# Antibody substitutions against a PqqD family protein

The target is a PqqD family protein from Bacteroidales.

Target sequence: MRIKEGFKMRTLGNEFIIVGEGLAQVNFNKMISLNHTAAYLWQEVFGKEFTNADLVKLLLDKYEVTEEVATADVDNLVKKWIEAGLVEE

Starting antibody Fv, numbered sequentially along each chain: VH: QVQLVQSGAEVKKPGASVKVSCKVSGYNFKRYITHWVRQAPGKGLEWMGGFASLLDTAIYAQKFQGRVTMTEDTSTDTAYMELSSLRSEDTAVYYCATHKISSFGGVSLDPWGQGTLVTVSS VL: QSVVTQPPSVSAAPGQKVTISCSGSSSDFAGMKISWYQQLPGTAPKLLIYDNSNRPSGIPDRFSGSKSGTSATLGITGLQTGDEADYYCGTWDDSLNRFVFGGGTKLTVL

In silico complex, binder last:
């Protein structure tokens, strides 16, 4: 899967906001907040093809978490990104 | 706790302008989008537009394009909606409402201001 | 132009259940996130349901939302006279890049 073109990340204090600013008009329906962990994953895979396993590896390399916890968190995050229309398969 | 408090009722003549204020407490404007919705007497809810403080950008419903301006003053935590060239059919209650930017996306309006009655009559 | 339509009125007796429909005519409706608003007489609208089925804090569980293909439904059980209000569905239309409300449904509790 790949993050769709036209999305940019803006920083707001300790939070991160994804905004659809590419060739399309600004769309209030597709303004999405990310926590620090989700923002890290977004930055690492932006412009690349990736899988859930790639995201799990990124979490295991950076954080003190088990593979089971990382897999569950990634599955939930990817589900949110798909439902929000941020990624293409 | 987020609260929206709107300016008081106004009476205007046709051709005039009105500027409704919406003072917000309990949040950072950049985390929210302020929407404006009106309701003519006995009618349904009509979305007029919204302003995203993070982007310094408004989106207006086509019906109001050219007559409406939505702005914010972050130093006073106040949103504004100005409607020009008023007509009798612009008589309505005008609401501000907020949309919190969430991890799921989408637009849902919560909370709402108390409403501002604008009456346009000669 | 309205993307979603609602019946103009519904009624039921106290203690009963009622449903209010919000019907889409667009192929995009399946991907839309529907919200529901209650407007008691003389008051501002209040959010009841967001993202098709979620209740904000403070909304009792006798209010429920669901969505399928071309229709969304607000369910109200244990009807009370205080539930007499206008009910609106609303959604963001990505193709029009704007928020749209249904026409509203007047609930009468008799």
């Amino acid at each position: 899967m790949r993050i769709k073109e036209g999305f940019k990340m803006r920083t707001l204090g300790n939070e991160f906001i994804i905004v659809g600013e590419g060739l399309a008009q600004v769309n209030f329906n597709k303004m999405i907040s990310l926590n620090h962990t989700a923002a890290y994953l977004w930055q690492e895979v932006f412009g690349k093809e990736f899988t859930n396993a790639d995201l799990v590896k990124l979490l295991l390399d950076k954080y003190e978490v088990t593979e089971e916890v990382a897999t569950a968190d990634v599955d939930n995050l990817v589900k949110k990104w798909i439902e929000a229309g941020l990624v293409e398969e | 706790q987020v609260q929206l408090v709107q300016s008081g009722a106004e009476v205007k003549k046709p051709g005039a302008s009105v500027k409704v204020s919406c003072k917000v407490s309990g949040y950072n404007f950049k985390r929210y989008i302020t929407h404006w919705v009106r309701q003519a007497p006995g009618k349904g809810l009509e979305w007029m537009g919204g302003f995203a403080s993070l982007l310094d950008t408004a989106i207006y419903a086509q019906k109001f394009q050219g007559r409406v301006t939505m702005t914010e003053d972050t130093s006073t935590d106040t949103a504004y909606m100005e409607l020009s060239s008023l007509r009798s059919e612009d008589t309505a209650v005008y609401y501000c409402a907020t949309h919190k930017i969430s991890s799921f996306g989408g637009v849902s309006l919560d909370p709402w201001g108390q409403g501002t009655l604008v009456t346009v009559s000669s | 132009q309205s993307v979603v339509t609602q019946p103009p009125s519904v009624s039921a007796a106290p203690g009963q259940k009622v449903t209010i429909s919000c019907s889409g005519s667009s192929s995009d409706f399946a991907g839309m996130k529907i919200s529901w608003y209650q407007q008691l007489p003389g008051t501002a609208p209040k959010l009841l349901i967001y993202d098709n089925s979620n209740r904000p804090s403070g909304i009792p569980d006798r209010f429920s939302g669901s969505k399928s293909g071309t229709s969304a439904t607000l369910g109200i059980t244990g009807l009370q006279t205080g539930d007499e209000a206008d009910y609106y569905c609303g959604t963001w239309d990505d193709s029009l890049n704007r928020f749209v409300f249904g026409g509203g449904t007047k609930l009468t509790v008799l």

All structures and binding effects here are computed rather than measured, so they may be mistaken.

## CDR-H2 and the target's strand and loop

What happens when VH Leu54Ile and VH Ile59Leu are made together?

Predicted affinity is about the same, so the starting design remains the incumbent, the best design so far. Position 54 keeps its contact with the target's Ile17 and trades Arg10 for Leu12. Position 59 still rests against the target's Phe28 but loses Val26. Both substitutions preserve size and hydrophobicity, which may be why the pair is tolerated.

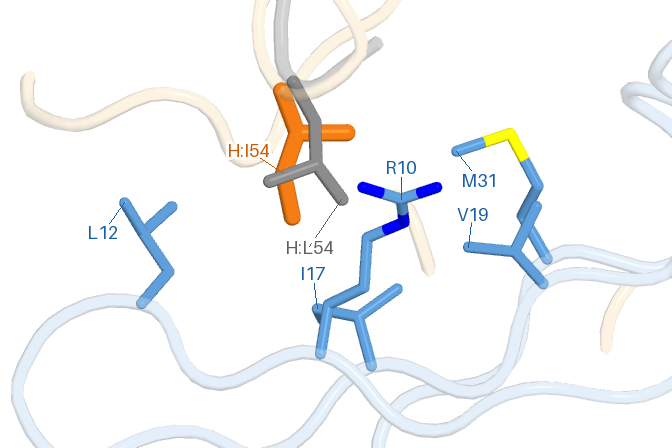
VH Leu54Ile near the target's Arg10, Leu12 and Ile17, with the old side chain gray, the new one orange and target residues blue. Only one of the repeated predictions is pictured each time, with dashes for its possible hydrogen bonds; the description keeps to bonds found in a majority of the models.

How does VH Thr57Pro fare?

This variant is a poorer predicted binder and is dropped. Thr57 only grazes the target's Phe28, and proline makes no lasting contact. Elsewhere, VH Ala52 loses Phe28, VH Arg31 loses Leu12, and VH Leu54 shifts from Arg10 to Leu12. Proline restricts the backbone and lacks an amide hydrogen, so it may distort the loop that positions other binding residues.

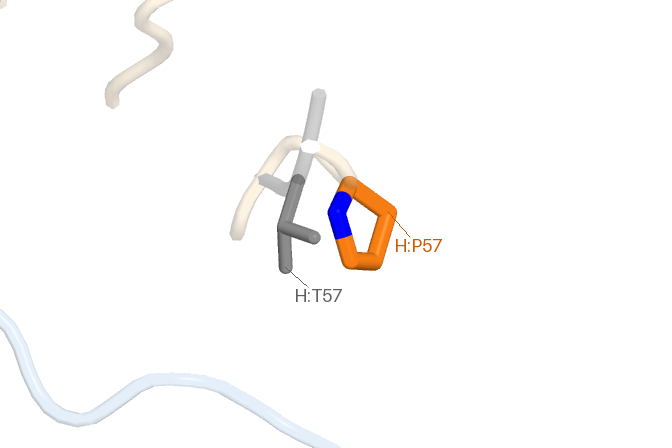
VH Thr57Pro, with no target residue close enough to be drawn.

## CDR-H3 and the target's helix

What is the effect of VH Gly105Asn?

The predicted effect is positive, and the variant becomes the incumbent. Glycine brushes the target's Asn29, Met31 and Ile32, whereas asparagine packs against Ala84 in a helix. VH Ser102 and Leu54 gain hydrogen bonds with the target's Ser33 and Arg10, respectively, while VH Gly106 loses its backbone pairing with Asn29 and some packing elsewhere is lost. A side chain that reaches the helix plausibly outweighs those losses.

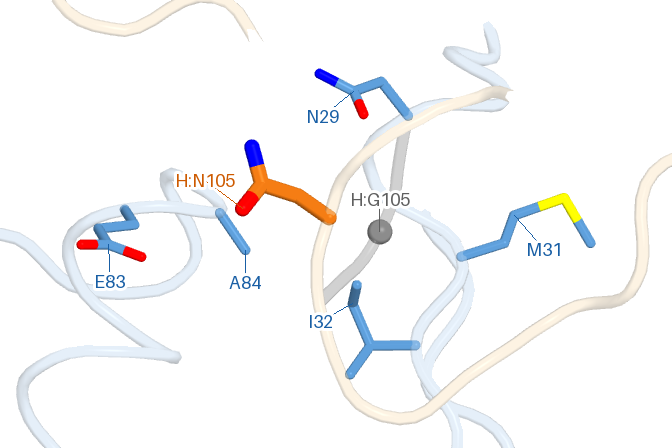
VH Gly105Asn with the target's Asn29, Met31, Ile32, Glu83 and Ala84.

What do VH Ser102Thr and VH Ser103Asp do as a pair?

Predicted affinity increases, and both are carried into the new incumbent. The two positions keep their hydrogen bonds to the target's Ser33, made through their backbones. Asp103 also lies against the target's Lys80 and forms a salt bridge, which neutral serine cannot do. That charge pairing is an attractive explanation, but neither substitution is tested alone.

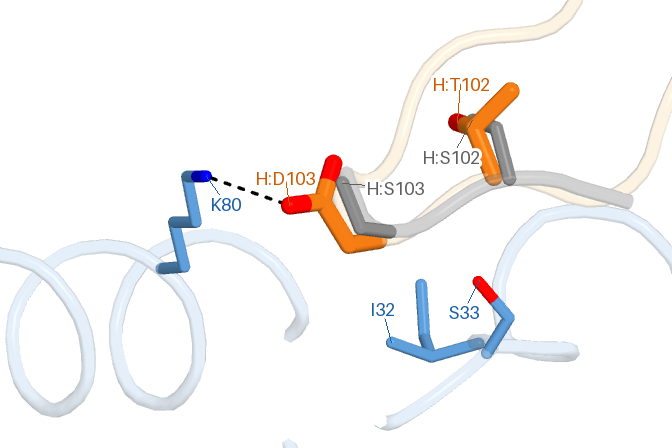
VH Ser102Thr and Ser103Asp with the target's Ile32, Ser33 and Lys80.

## Around the target's Phe28

How does VH Phe51Met compare with the incumbent?

The two are level in the prediction, and Phe51 stays. Old and new side chains alike have only marginal contact with the target's Phe28, although VH Thr57 picks up packing on Val26. This position apparently does not need an aromatic ring.

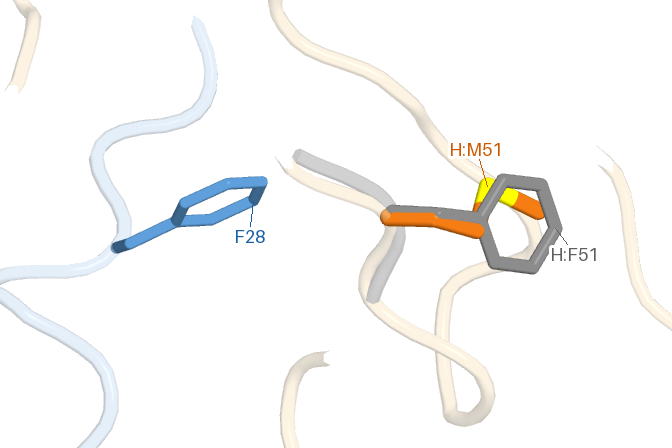
VH Phe51Met beside the target's Phe28.

What follows from combining VH Asn28Asp with VH Gly50Thr?

The variant comes out far behind in the prediction and is discarded. VH position 28 loses its faint contact with the target's Leu12. Thr50 presses against the target's Phe28, which glycine only skims, while VH His35 loses that ring. The target's Met31 loses VH Ala52 and Leu54 and gains VH Ile33. A branched side chain may crowd the space around Phe28, though the new charge on Asp28 could also be responsible.

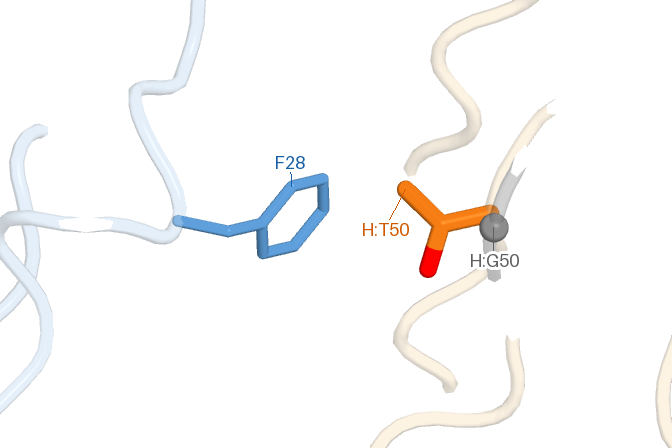
VH Gly50Thr beside the target's Phe28.

What does VH Ile59Val do?

Predicted binding is essentially unchanged, so the incumbent keeps isoleucine. Valine is one carbon shorter but still packs against the target's Phe28. VH Thr57 gains contact with Val26, and VL Asn97 a hydrogen bond to Gln25. Together with the earlier leucine, this suggests that several aliphatic shapes suit position 59.

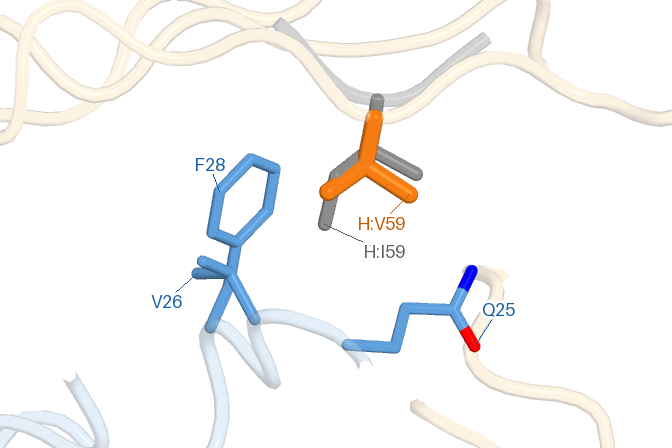
VH Ile59Val with the target's Gln25, Val26 and Phe28.

## The tip of CDR-H3

What happens with VH Asn105Gly?

Predicted affinity decreases, and Asn105 is retained. In the incumbent, asparagine packs against the target's Ala84 and hydrogen-bonds to the backbone of Glu83. Glycine does neither, returning to light contact with Asn29, Met31 and Ile32. VH Gly106 recovers its backbone pairing with Asn29, but VH Leu54 loses Arg10. Asparagine is thus favored both with and without the substitutions at 102 and 103, probably because it engages the helix.

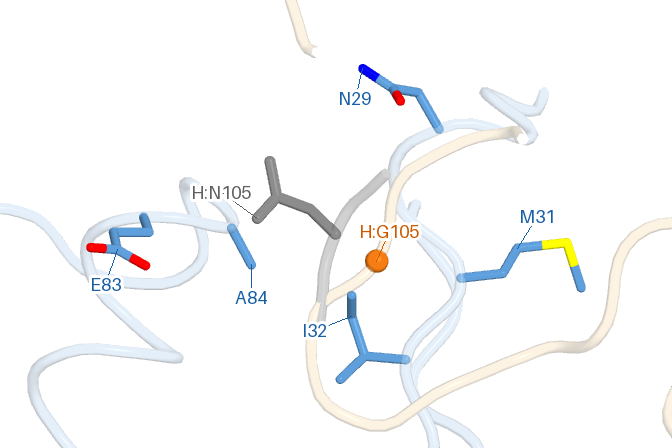
VH Asn105Gly with the target's Asn29, Met31, Ile32, Glu83 and Ala84.

How does VH Phe104Lys fare?

It is a better predicted binder and takes over as the incumbent. Phenylalanine has only a glancing contact with the target's Ile32 at this stage. Lysine packs against the target's Lys80, and VH Asn105 gains contact with Asn29. Two lysines can touch through their hydrocarbon stems while their charges point apart, but the contacts alone do not explain the gain well.

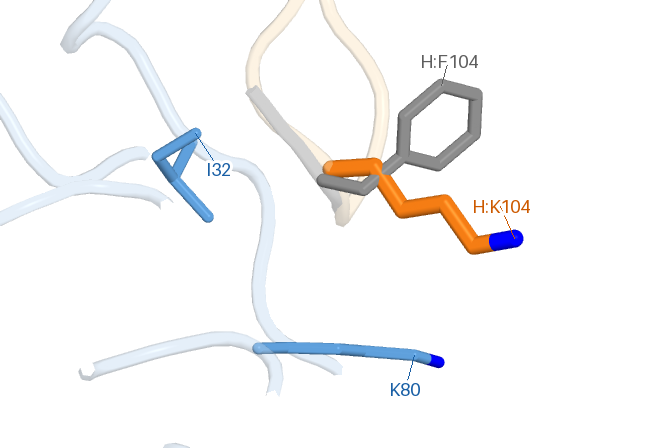
VH Phe104Lys with the target's Ile32 and Lys80.

## CDR-H1 and the target's Glu15

What is the result of VH Arg31Met?

The predicted effect is neutral, and the incumbent stands. Arginine packs against the target's Leu12 and forms a salt bridge with Glu15. Methionine cannot pair charges and instead lies against Glu15 and Ile17. Either the new packing compensates or the salt bridge contributes little, as is common near solvent.

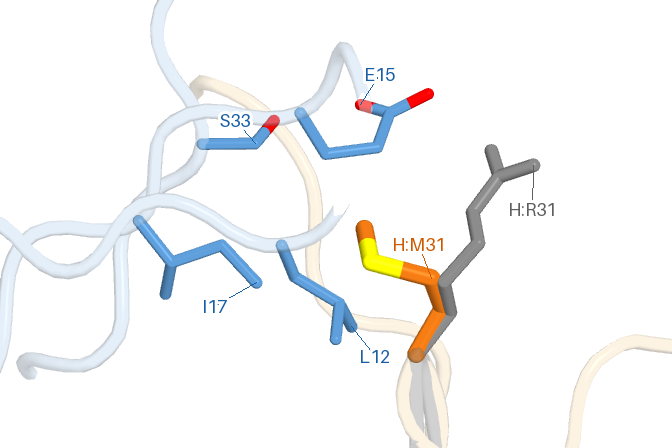
VH Arg31Met with the target's Leu12, Glu15, Ile17 and Ser33.

What if VH Arg31Met is paired with VH Thr57Leu?

The variant ties with the incumbent in the prediction and is not kept. Met31 of VH touches the target's Leu12, Glu15 and Ile17, again without the salt bridge. Leu57 packs against Val26, where threonine only grazes Phe28. Since leucine is tolerated, the earlier trouble at 57 seems to come from proline rather than from losing threonine.

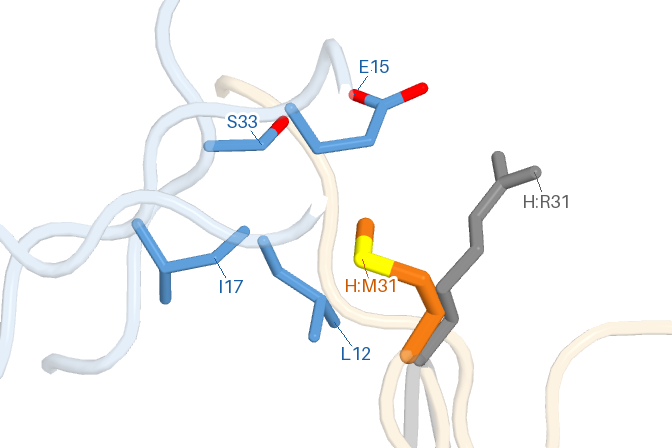
VH Arg31Met in the variant that also carries VH Thr57Leu, with the target's Leu12, Glu15 and Ile17.

## Across the VL and VH loops

What does VL Asn97Phe do?

Predicted affinity holds steady, and asparagine remains. Asn97 packs against the target's Gln25 and hydrogen-bonds to the backbone of Val26. Phenylalanine gives up that bond but covers Gln25 and Asn27, while VH Leu55 loses contact with Glu21. The broader surface may roughly repay the lost polar interaction.

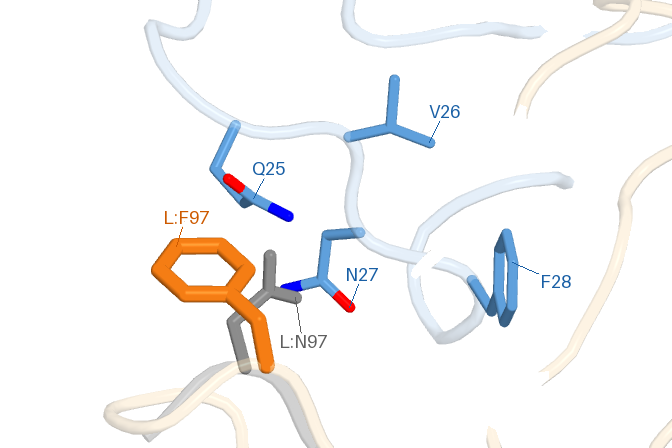
VL Asn97Phe with the target's Gln25, Val26, Asn27 and Phe28.

How do VH Ala52Asp and VH Thr102Arg fare together?

The predicted effect is strongly negative, and neither is adopted. The variant has no reliable modelled placement on the target, so its contacts cannot be read. In the incumbent, Ala52 sits against the target's Phe28 and Met31, and the backbone of Thr102 bonds to Ser33. Burying a carboxylate against hydrophobic residues would be costly, and a bulky arginine might disturb the backbone pairing. Either or both could be at fault.

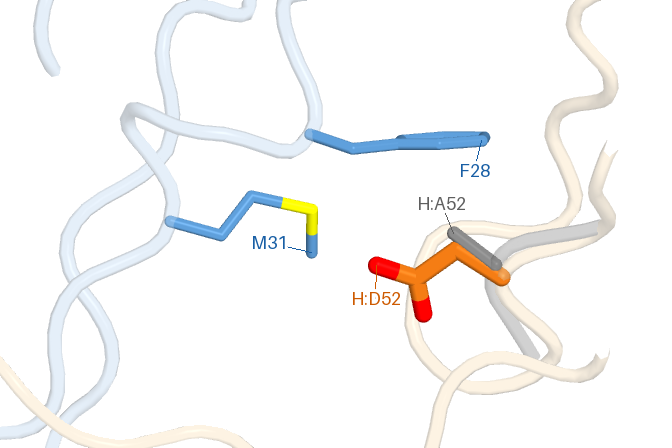
VH Ala52Asp, laid onto the earlier design's pose, with the target's Phe28 and Met31.

What is the effect of VL Asp28Lys?

The variant is an equally good predicted binder, leaving the incumbent in place. Neither side chain at this CDR-L1 position makes sustained contact with the target, which is probably why reversing the charge matters so little.

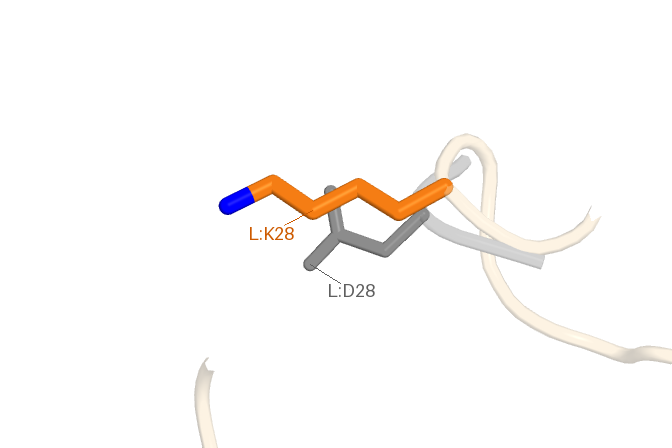
VL Asp28Lys, with no target residue close enough to be drawn.

What happens when VH Arg31Met accompanies VL Leu96Ile?

Predicted binding stays about where it is, and the pair is set aside. Methionine again exchanges the salt bridge and Leu12 contact for packing on the target's Glu15 and Ile17, and VH Leu55 loses Glu21. Neither leucine nor isoleucine at VL 96 engages the target consistently, so the outcome fits that of Arg31Met alone.

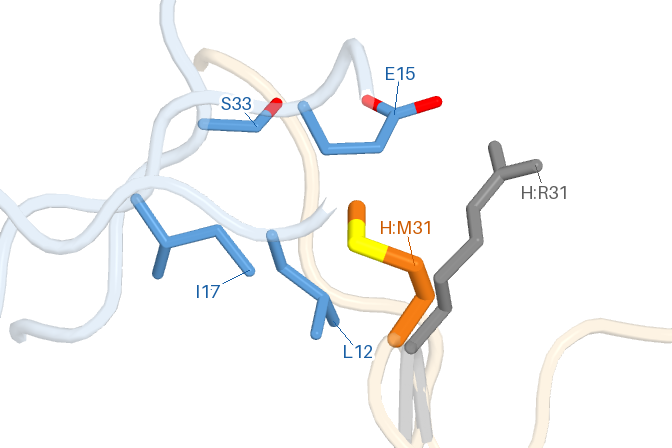
VH Arg31Met in the variant that also carries VL Leu96Ile, with the target's Leu12, Glu15 and Ile17.

How does VH Ser53Ala compare?

It comes out even in the prediction, so serine stays. Although position 53 lies between residues that touch the target, neither side chain makes lasting contact itself. Its hydroxyl appears dispensable.

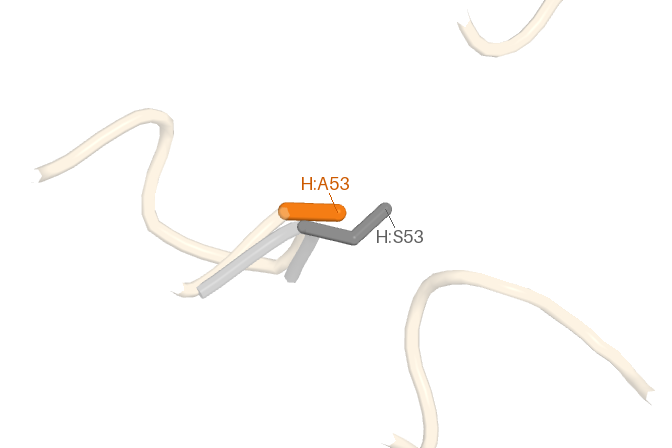
VH Ser53Ala, with no target residue close enough to be drawn.

## What the target wants

The best design carries VH Ser102Thr, Ser103Asp, Phe104Lys and Gly105Asn, all in CDR-H3. It is a far better predicted binder than the starting design, and its interface is modelled with confidence.

Its sequence is: VH: QVQLVQSGAEVKKPGASVKVSCKVSGYNFKRYITHWVRQAPGKGLEWMGGFASLLDTAIYAQKFQGRVTMTEDTSTDTAYMELSSLRSEDTAVYYCATHKITDKNGVSLDPWGQGTLVTVSS VL: QSVVTQPPSVSAAPGQKVTISCSGSSSDFAGMKISWYQQLPGTAPKLLIYDNSNRPSGIPDRFSGSKSGTSATLGITGLQTGDEADYYCGTWDDSLNRFVFGGGTKLTVL

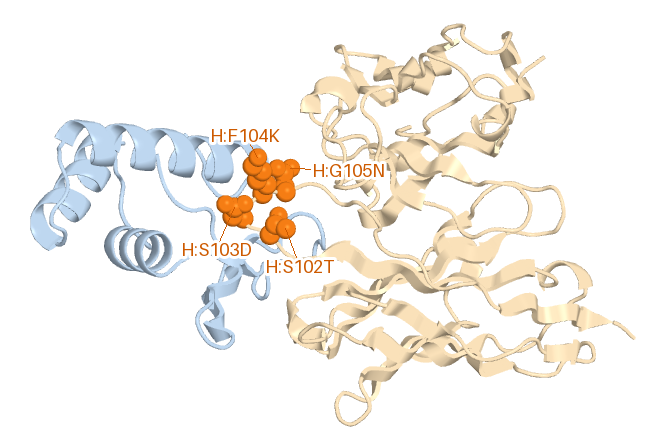
The final complex, with the target pale blue, the binder pale orange and side chains that differ from the start as orange spheres.

The predictions favor a snug, largely hydrophobic setting for the target's Phe28, supplied by VH Ile33, Ala52, Ile59 and His99 and VL Trp92. Aliphatic VH Leu54, Leu55 and Ile101 cover the patch around Ile17 and Met31, while VL Trp92 and Asp94 hydrogen-bond to Asn27 and, for Asp94, also to Asn29. Most of these binder positions are not varied, so their roles are inferred from contacts.

The predicted gains come from polar and charged residues in CDR-H3. The favored arrangement preserves the backbone bonds from VH 102 and 103 to the target's Ser33, with Thr102 beside an acidic Asp103 that faces Lys80. It places lysine at VH 104 and asparagine at VH 105, the latter reaching the target's Glu83 and Ala84.

The predictions disfavor proline at VH 57 and glycine at VH 105. They also argue against adding bulk at VH 50 or charge at VH 52, beside the target's Phe28, though that evidence comes only from paired substitutions. The other replacements tried at VH 31, 51, 53, 54, 57 and 59 and at VL 28, 96 and 97 are tolerated but bring no predicted gain.